# Reshaping a nanobody against an MqsA family antitoxin

The target is a bacterial MqsA family antitoxin from a type II toxin-antitoxin system.

Target sequence: MKCVICKQGQTHSGMTSVILERGKTTVVIKDVPAEVCENCGEYYLSEEVTEKVQELAEQAVRHGVEIEVLRYAA

Starting nanobody: ELQLVESGGGLVQAGGSLTVSCAASGRDLILQGMGWSRQAPGKERELVAGITSGGRTFYADTVKGRFTISRDNAKNTLYLQMNSLKPEDTAMYYCAAAAQSPSEPYVEYWGQGTQVTVSG

Here is the predicted structure of the unmutated complex.
């Protein structure tokens, strides 16, 4: 699809890393399915993927660590 | 669900500065592209600034050099710093987000807007 942010590039199916901060925890989620813009690098997550990413981040915060790195499908 | 609430608008004299804010809830801002749009009465909506997940910024030519978009991911808040304001900047300012939906390639989310009025 055409990127709605830069309005110059096309998006393609791919994978992205998403970094979230929740409280004092930094959560890095790798291999997240996304549409990625070829021009500006913006990623677009489906509603389903967005919900999963947020759930993973909430679970990671409960572990009480400063940084947690995980994979979307793991 | 993503909810966006703008604040910080008001009346300011030409040449002045103002910062508007967009507090987000229900979803982290970094999960999608974010931007500020404005709409003056009788005019089309205009995207004035955008920021990607990675922090790359874009500005309309009409505001370049005067406006700065920024994001505080820890507070889940988007900002627009407006300097050297002109009467033609008078508009309702909307925080916007784009996300891909199952039924469409993307969906824009909007707040209710905050009014900025520049007199002078």
């Amino acid at each position: 699809m055409k990127c709605v942010i830069c309005k110059q590039g096309q998006t393609h199916s791919g994978m992205t890393s998403v970094i979230l901060e929740r409280g004092k925890t930094t959560v890095v989620i790798k291999d997240v399915p996304a549409e990625v813009c070829e021009n500006c690098g913006e990623y677009y997550l489906s509603e389903e993927v967005t919900e999963k990413v947020q759930e993973l981040a909430e679970q990671a915060v409960r572990h009480g660590v400063e940084i947690e790195v995980l994979r979307y499908a793991a | 669900e993503l909810q966006l609430v703008e604040s910080g608008g008001g009346l300011v004299q030409a040449g002045g500065s103002l910062t508007v804010s967009c507090a987000a809830s229900g979803r982290d801002l970094i999960l999608q592209g974010m931007g500020w749009s404005r709409q003056a009465p009788g005019k089309e909506r205009e995207l004035v600034a955008g920021i990607t997940s990675g922090g790359r910024t874009f500005y309309a030519d009409t505001v370049k050099g005067r406006f700065t978009i920024s994001r505080d991911n820890a507070k889940n808040t988007l900002y627009l710093q407006m300097n050297s304001l002109k009467p033609e900047d008078t508009a309702m300012y909307y925080c916007a987000a784009a996300a891909q939906s199952p039924s469409e390639p993307y969906v824009e989310y909007w707040g209710q807007g905050t009014q900025v009025t520049v007199s002078g």

The site spans the target's N-terminal loop, the loop around Cys40, strands containing Thr16 to Arg22 and Glu42 to Tyr44, and a helical stretch from Glu47 to Glu58. All structures and binding effects here come from computation rather than experiment.

Numbering runs sequentially along each chain, without an antibody scheme. Every substitution is in the nanobody, and each trial is compared with the parent, the best design so far.

## Trial 1: L31F/T52Q/R56L

These substitutions alter CDR1 and CDR2 of a starting design that has no reliable placement, and hence no contacts to describe. The variant ranks lower and is dropped. It cannot be placed either, so the cause is unclear.

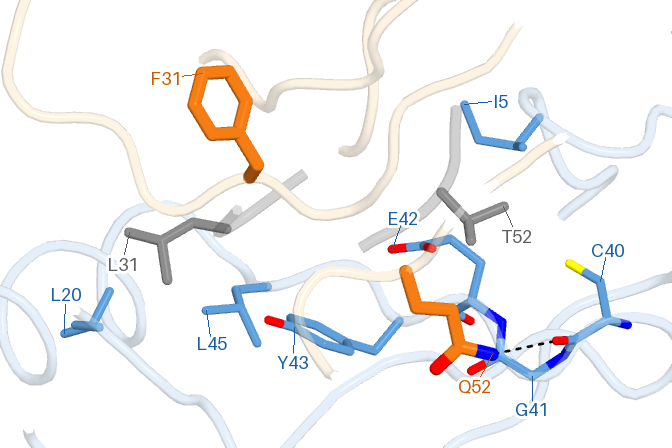
T52Q and L31F near target Leu20, Glu42 and Tyr43, with old side chains gray, new ones orange and target residues blue. These views use one predicted model apiece and draw its polar contacts as dashes; the discussion ignores those that don't recur across predictions.

## Trial 2: L29F/A98P/Y106L

Leu29 sits in CDR1, Ala98 and Tyr106 in CDR3, all without assignable contacts. Replacing them is predicted to boost binding, and the variant becomes the parent.

A defined interface appears: Phe29 lies against target Arg22, Pro98 against target Ile5 and Tyr44, and Leu106 against target Met1, Val4 and Tyr44. Covering this largely nonpolar patch plausibly anchors CDR3, though the three substitutions share the credit.

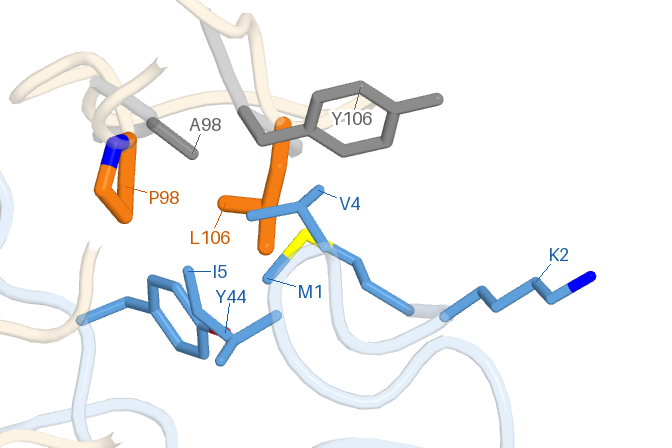
Y106L and A98P beside target Met1, Val4, Ile5 and Tyr44.

## Trial 3: I30T/Q32I/F58Y

In CDR1, Ile30 touches target Leu20, Tyr43 and Gln54, and Gln32 hydrogen-bonds to the target's Tyr43 backbone. CDR2's Phe58 covers target Cys6 and Cys40. The combination ranks lower and has no dependable pose. Removing a hydrogen-bonding amide while making nonpolar contacts more polar may be responsible.

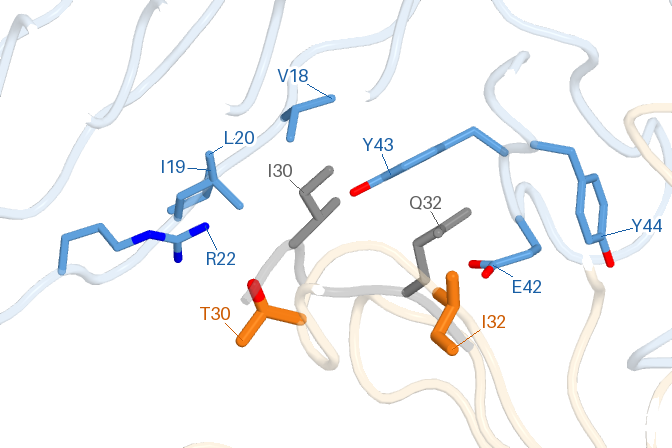
I30T and Q32I near target Leu20, Glu42 and Tyr43.

## Trial 4: Q32N

Gln32, which leans on target Tyr43 and bonds to its backbone, is shortened by one methylene. This is predicted to stabilize the complex and is carried forward.

Asn32 keeps the backbone bond and adds one to target Glu42, while the binder's Phe29 reaches target Ala57 and its Leu31 meets target Leu20. The shorter amide seems to seat CDR1 better, despite a lost backbone bond to target Ile19 and binder Asp28 approaching the like-charged target Glu58.

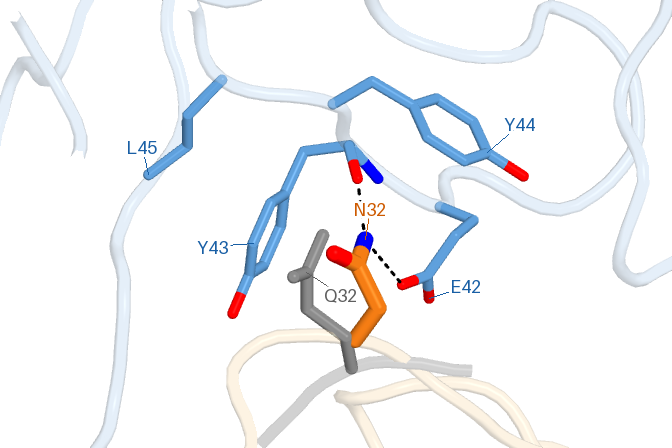
Q32N alongside target Glu42, Tyr43, Tyr44 and Leu45.

## Trial 5: I30Y/G33Y/Q100L

Ile30 now only grazes target Leu20, the Gly33 backbone bonds to target Glu42, and CDR3's Gln100 hydrogen-bonds to target Thr50. Predicted binding diminishes sharply, and the placement becomes uncertain. There may be no room for tyrosine at 33, and leucine cannot replace the amide's hydrogen bond.

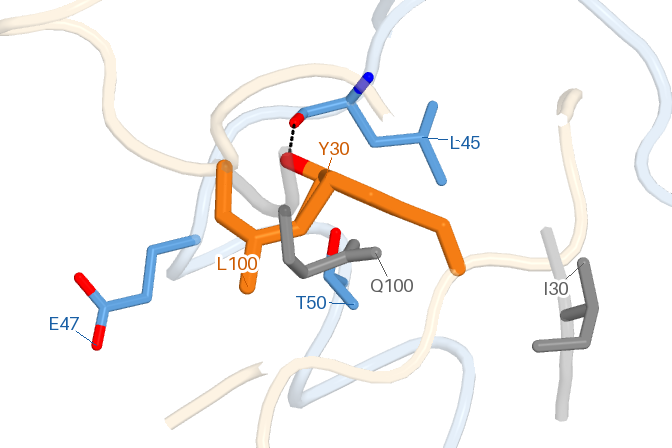
Q100L and I30Y with target Leu45, Glu47 and Thr50.

## Trial 6: G54K/P102Y

Gly54 in CDR2 makes no lasting contact, and Pro102 in CDR3 just brushes target Leu45. The pair ranks higher and joins the parent.

Lys54 hydrogen-bonds to target Thr16 and the Ser17 backbone while lying along Tyr43. Tyr102 nestles among target Met1, Glu35, Tyr44, Leu45 and Ser46 and pairs its backbone with that of Leu45. Both positions now engage the target, and replacing proline frees a backbone NH, which may permit that pairing.

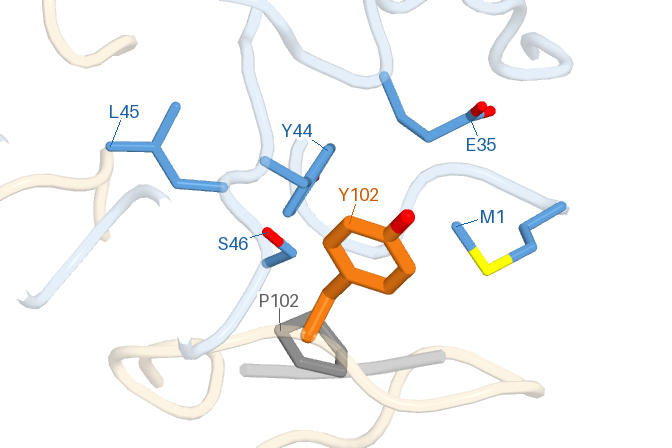
P102Y among target Met1, Glu35, Tyr44, Leu45 and Ser46.

## Trial 7: L106D

Leu106 rests on target Met1, Val4 and Tyr44. Aspartate here is predicted to destabilize the complex, so leucine stays. The new residue holds no consistent contact, probably because a short, charged side chain prefers water to this greasy patch.

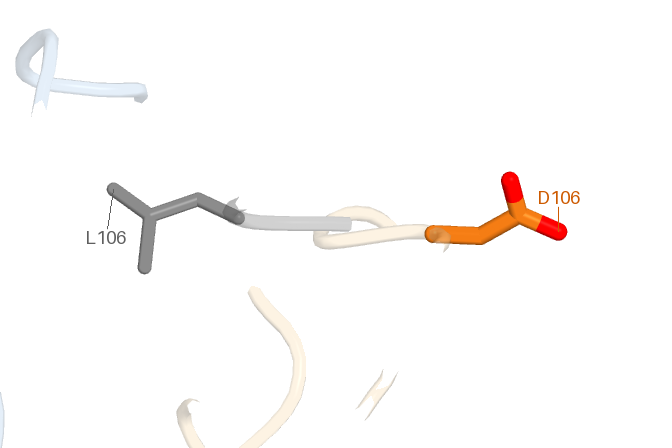
L106D, with the old binder overlaid on the new pose and no target residue close enough to draw.

## Trial 8: S53R/V107F

Ser53 in CDR2 bonds to target Glu42 through both backbone and hydroxyl, while Val107 in CDR3 skims target Val4. The variant ranks lower.

Arg53 forms a salt bridge with target Glu42, and Phe107 covers target Val4 and Ile5. However, the pose shifts and binder Lys54 loses target Thr16 and Tyr43, so the local gains apparently cost more elsewhere.

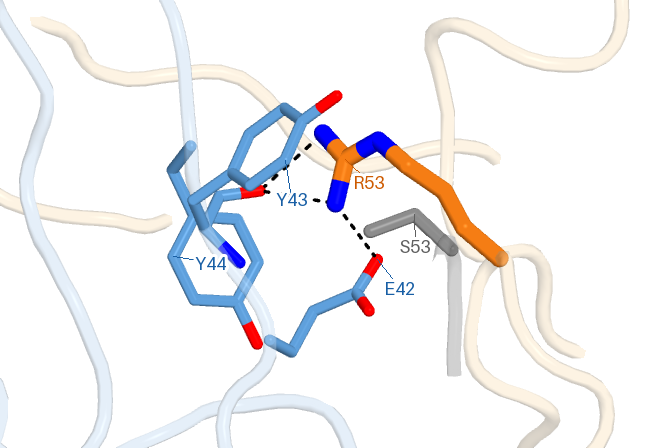
S53R beside target Glu42, Tyr43 and Tyr44.

## Trial 9: A99G

Ala99 in CDR3 has no persistent contact with the target. Removing its methyl leaves the ranking essentially unchanged, and the parent is retained. Glycine makes no contact either, consistent with a position outside the interface.

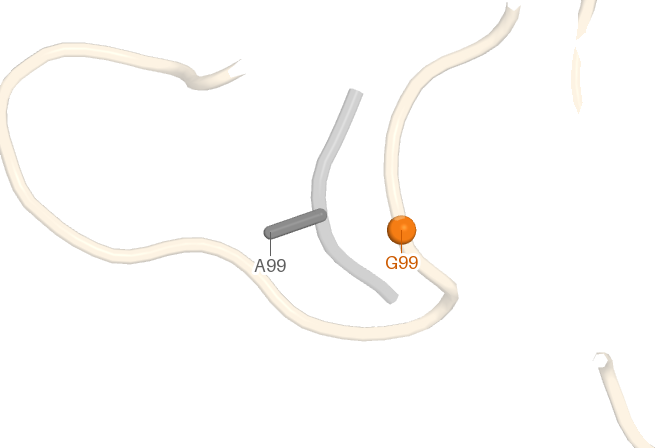
A99G, with no target residue near enough to show.

## Trial 10: S53V/F58I/E104Y

Ser53 engages target Glu42 and Tyr43, Phe58 touches target Ile5 and Cys6, and CDR3's Glu104 lies against target Met1. Together the substitutions are predicted to boost binding, and all are kept.

Val53 gives up the hydroxyl bond but retains the backbone bond, fitting against target Glu42 and Tyr43. Ile58 contacts target Cys6 and Cys40, which binder Leu47 and Arg56 respectively now reach, and Tyr104 stays on target Met1. Better nonpolar packing is a likely shared explanation.

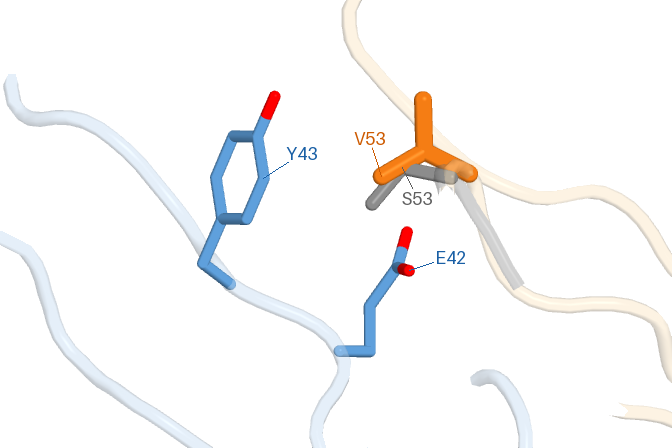
S53V against target Glu42 and Tyr43.

## Trial 11: L106Q

Leu106, still on target Met1, Val4 and Tyr44, is exchanged for a neutral amide. The design ranks far lower. Gln106 only grazes target Met1, and CDR1 loses contacts too. Taken with aspartate, this suggests that the patch disfavors polar side chains even without charge.

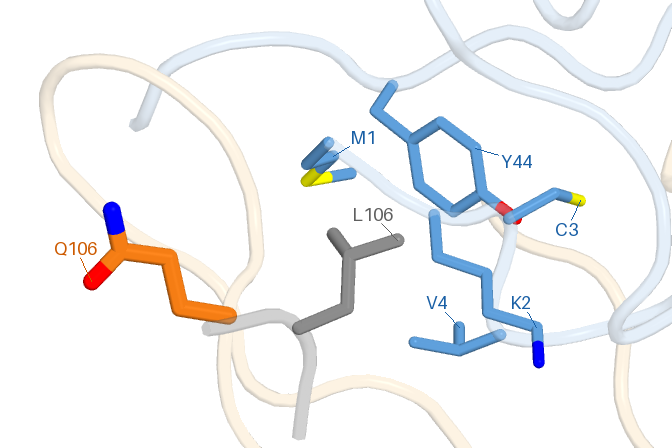
L106Q near target Met1, Val4 and Tyr44.

## Trial 12: D28F/K54Y/Y102P

The Asp28 backbone bonds to target Arg22, Lys54 to target Thr16 and Ser17, and Tyr102 to the target's Leu45 backbone. The trio is predicted to destabilize the complex severely.

The nanobody shifts, taking Phe28 to target Ser46 and Glu47, Tyr54 to target Ile19, and Pro102 to target Glu48. These contacts seem poor replacements for the parent's arrangement.

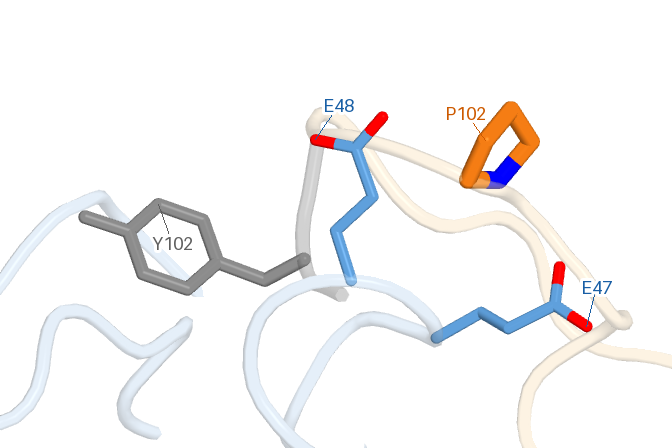
Y102P near target Glu47 and Glu48, with the old binder overlaid on the new pose.

## Trial 13: N32Q/P98A/L106Y

Three positions return to their starting residues. Asn32 by now only skims target Glu42 to Tyr44, whereas Pro98 and Leu106 together cover target Met1, Val4, Ile5 and Tyr44. The variant ranks far lower and cannot be docked with confidence. Disturbed CDR3 packing is a plausible cause, though it is not isolated.

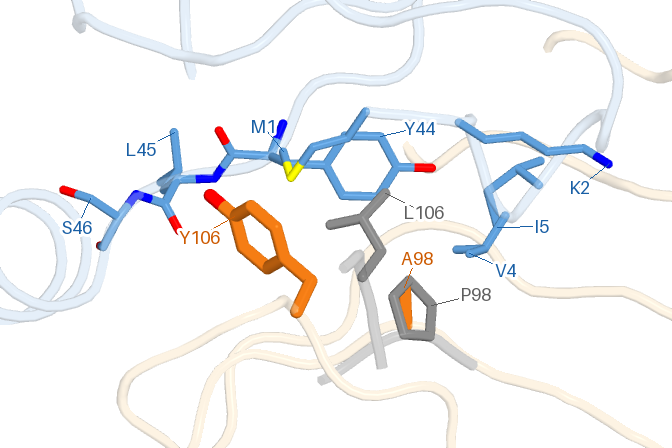
L106Y and P98A near target Met1, Val4, Ile5 and Tyr44, with the variant overlaid on the parent's pose.

## Trial 14: I51F/S101H

Ile51 in CDR2 lightly touches target Ile5, and Ser101 in CDR3 sits against target Glu47 while hydrogen-bonding to Thr50. Enlarging both is predicted to diminish binding greatly. No reliable pose remains, perhaps because the rings crowd the interface or distort the loops.

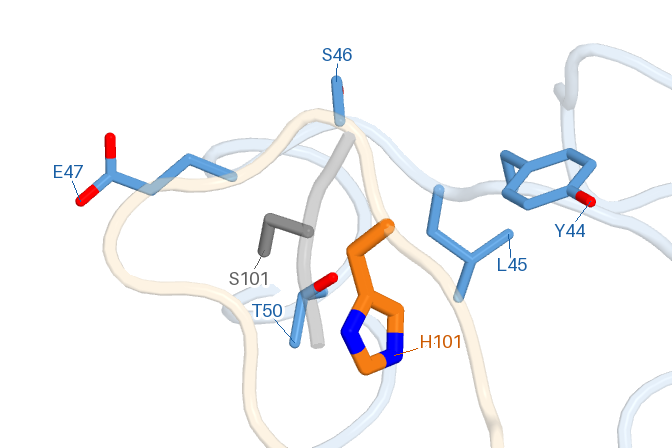
S101H beside target Leu45, Ser46, Glu47 and Thr50.

## Trial 15: N32W/I58M

Asn32 lies loosely by target Glu42 to Tyr44, and Ile58 spans target Cys6 and Cys40. This pair ranks much lower. Trp32 finds little contact despite its size, Met58 keeps only target Cys6, and CDR1 loses contacts with target Leu20 and Arg22. The indole may be displacing its loop.

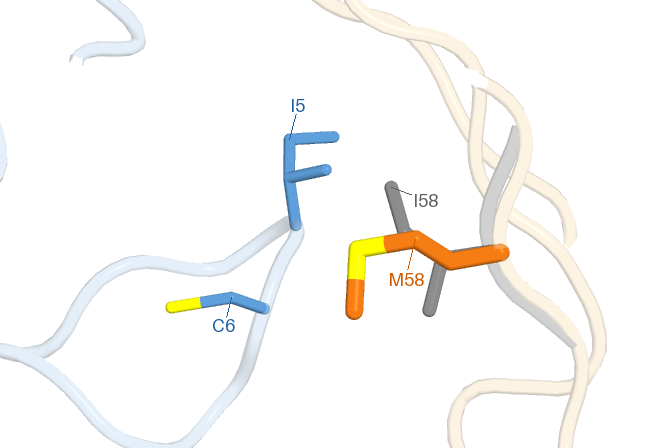
I58M near target Ile5 and Cys6, with the old binder overlaid on the new pose.

## Trial 16: I58V/Y104I/E108D

Ile58 touches target Cys6 and Cys40, Tyr104 covers target Met1, and CDR3's Glu108 meets target Val4 and forms a salt bridge with Lys7. Strong destabilization is predicted, and the pose is no longer trustworthy. Each side chain gets shorter, so even the conservative substitutions may fail to reach their partners.

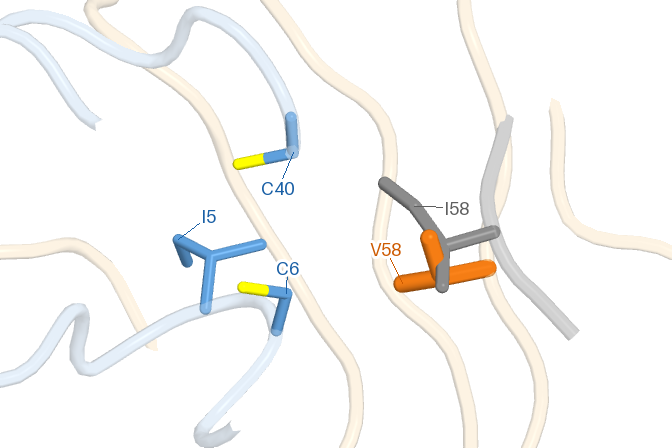
I58V beside target Ile5, Cys6 and Cys40.

## Trial 17: F29L/K54Y/Y102P

Phe29 sits among target Leu20, Arg22, Ala57 and Glu58, Lys54 bonds to target Thr16 and Ser17, and Tyr102 pairs with target Leu45. Predicted binding diminishes steeply. Leu29 and Pro102 disengage and Tyr54 keeps only target Tyr43, which probably loosens all three CDRs at once.

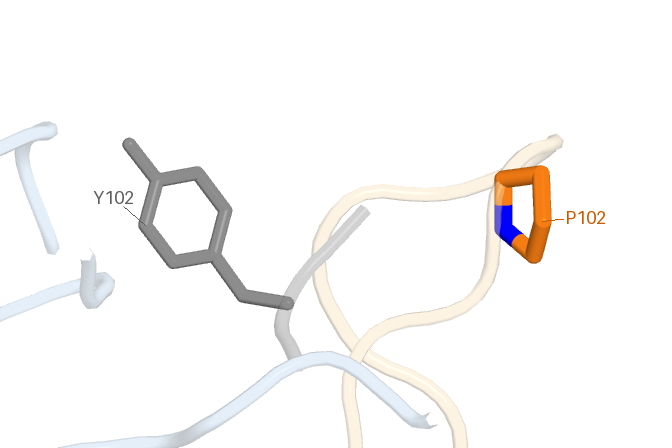
Y102P, with the old binder overlaid on the new pose and no target residue within drawing range.

## Trial 18: S101T/L106Y

Ser101 hydrogen-bonds to target Thr50, and Leu106 covers target Met1, Val4 and Tyr44. The variant ranks far below the parent.

Tyr106 touches the same residues, but Thr101 loses the hydrogen bond and binder Tyr102 no longer pairs with target Leu45. Added bulk at either position could be nudging CDR3 out of alignment.

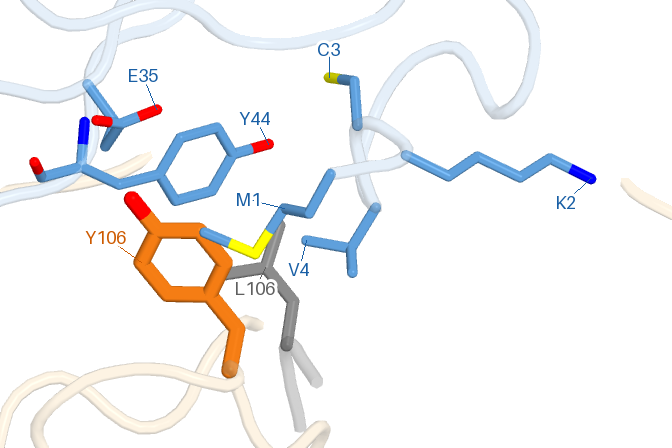
L106Y against target Met1, Val4, Glu35 and Tyr44.

## What this target wants from a binder

The best design comes from trial 10 and carries L29F/Q32N/S53V/G54K/F58I/A98P/P102Y/E104Y/Y106L. It ranks far higher than the start and has a confidently predicted interface.

Final sequence: ELQLVESGGGLVQAGGSLTVSCAASGRDFILNGMGWSRQAPGKERELVAGITVKGRTIYADTVKGRFTISRDNAKNTLYLQMNSLKPEDTAMYYCAAPAQSYSYPLVEYWGQGTQVTVSG

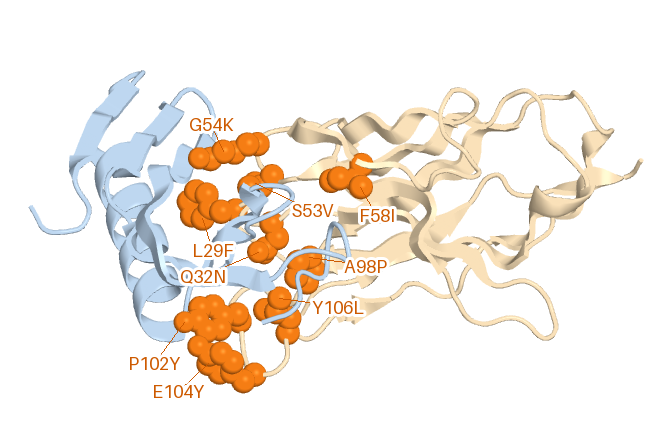
The final complex, with the target pale blue, the binder pale orange and side chains that differ from the start as orange spheres.

The predictions favor nonpolar cover for target Met1, Val4, Ile5 and Tyr44, supplied in CDR3 by Pro98, Tyr102, Tyr104 and Leu106. The evidence is most direct for leucine at 106. Around this core, they favor the Tyr102 backbone pairing with target Leu45, a small hydroxyl at 101 for target Thr50, and glutamate at 108 for target Lys7.

In CDR1, the preferred design has an aromatic residue at 29 between the target's strand and helix, a short amide at 32 and glycine at 33. In CDR2, it has compact valine at 53 against target Glu42, lysine at 54 bonding to target Thr16 and Ser17, and isoleucine at 58 over target Cys6 and Cys40. Most of these preferences rest on combined substitutions, and only Q32N is an improvement tested alone.

The predictions argue against polar residues at 106 and, more tentatively, against added bulk at 32, 33, 51 or 101, proline at 102, and shorter side chains at 58, 104 and 108. They also warn against buying a new salt bridge or aromatic contact at the price of shifting the whole binder.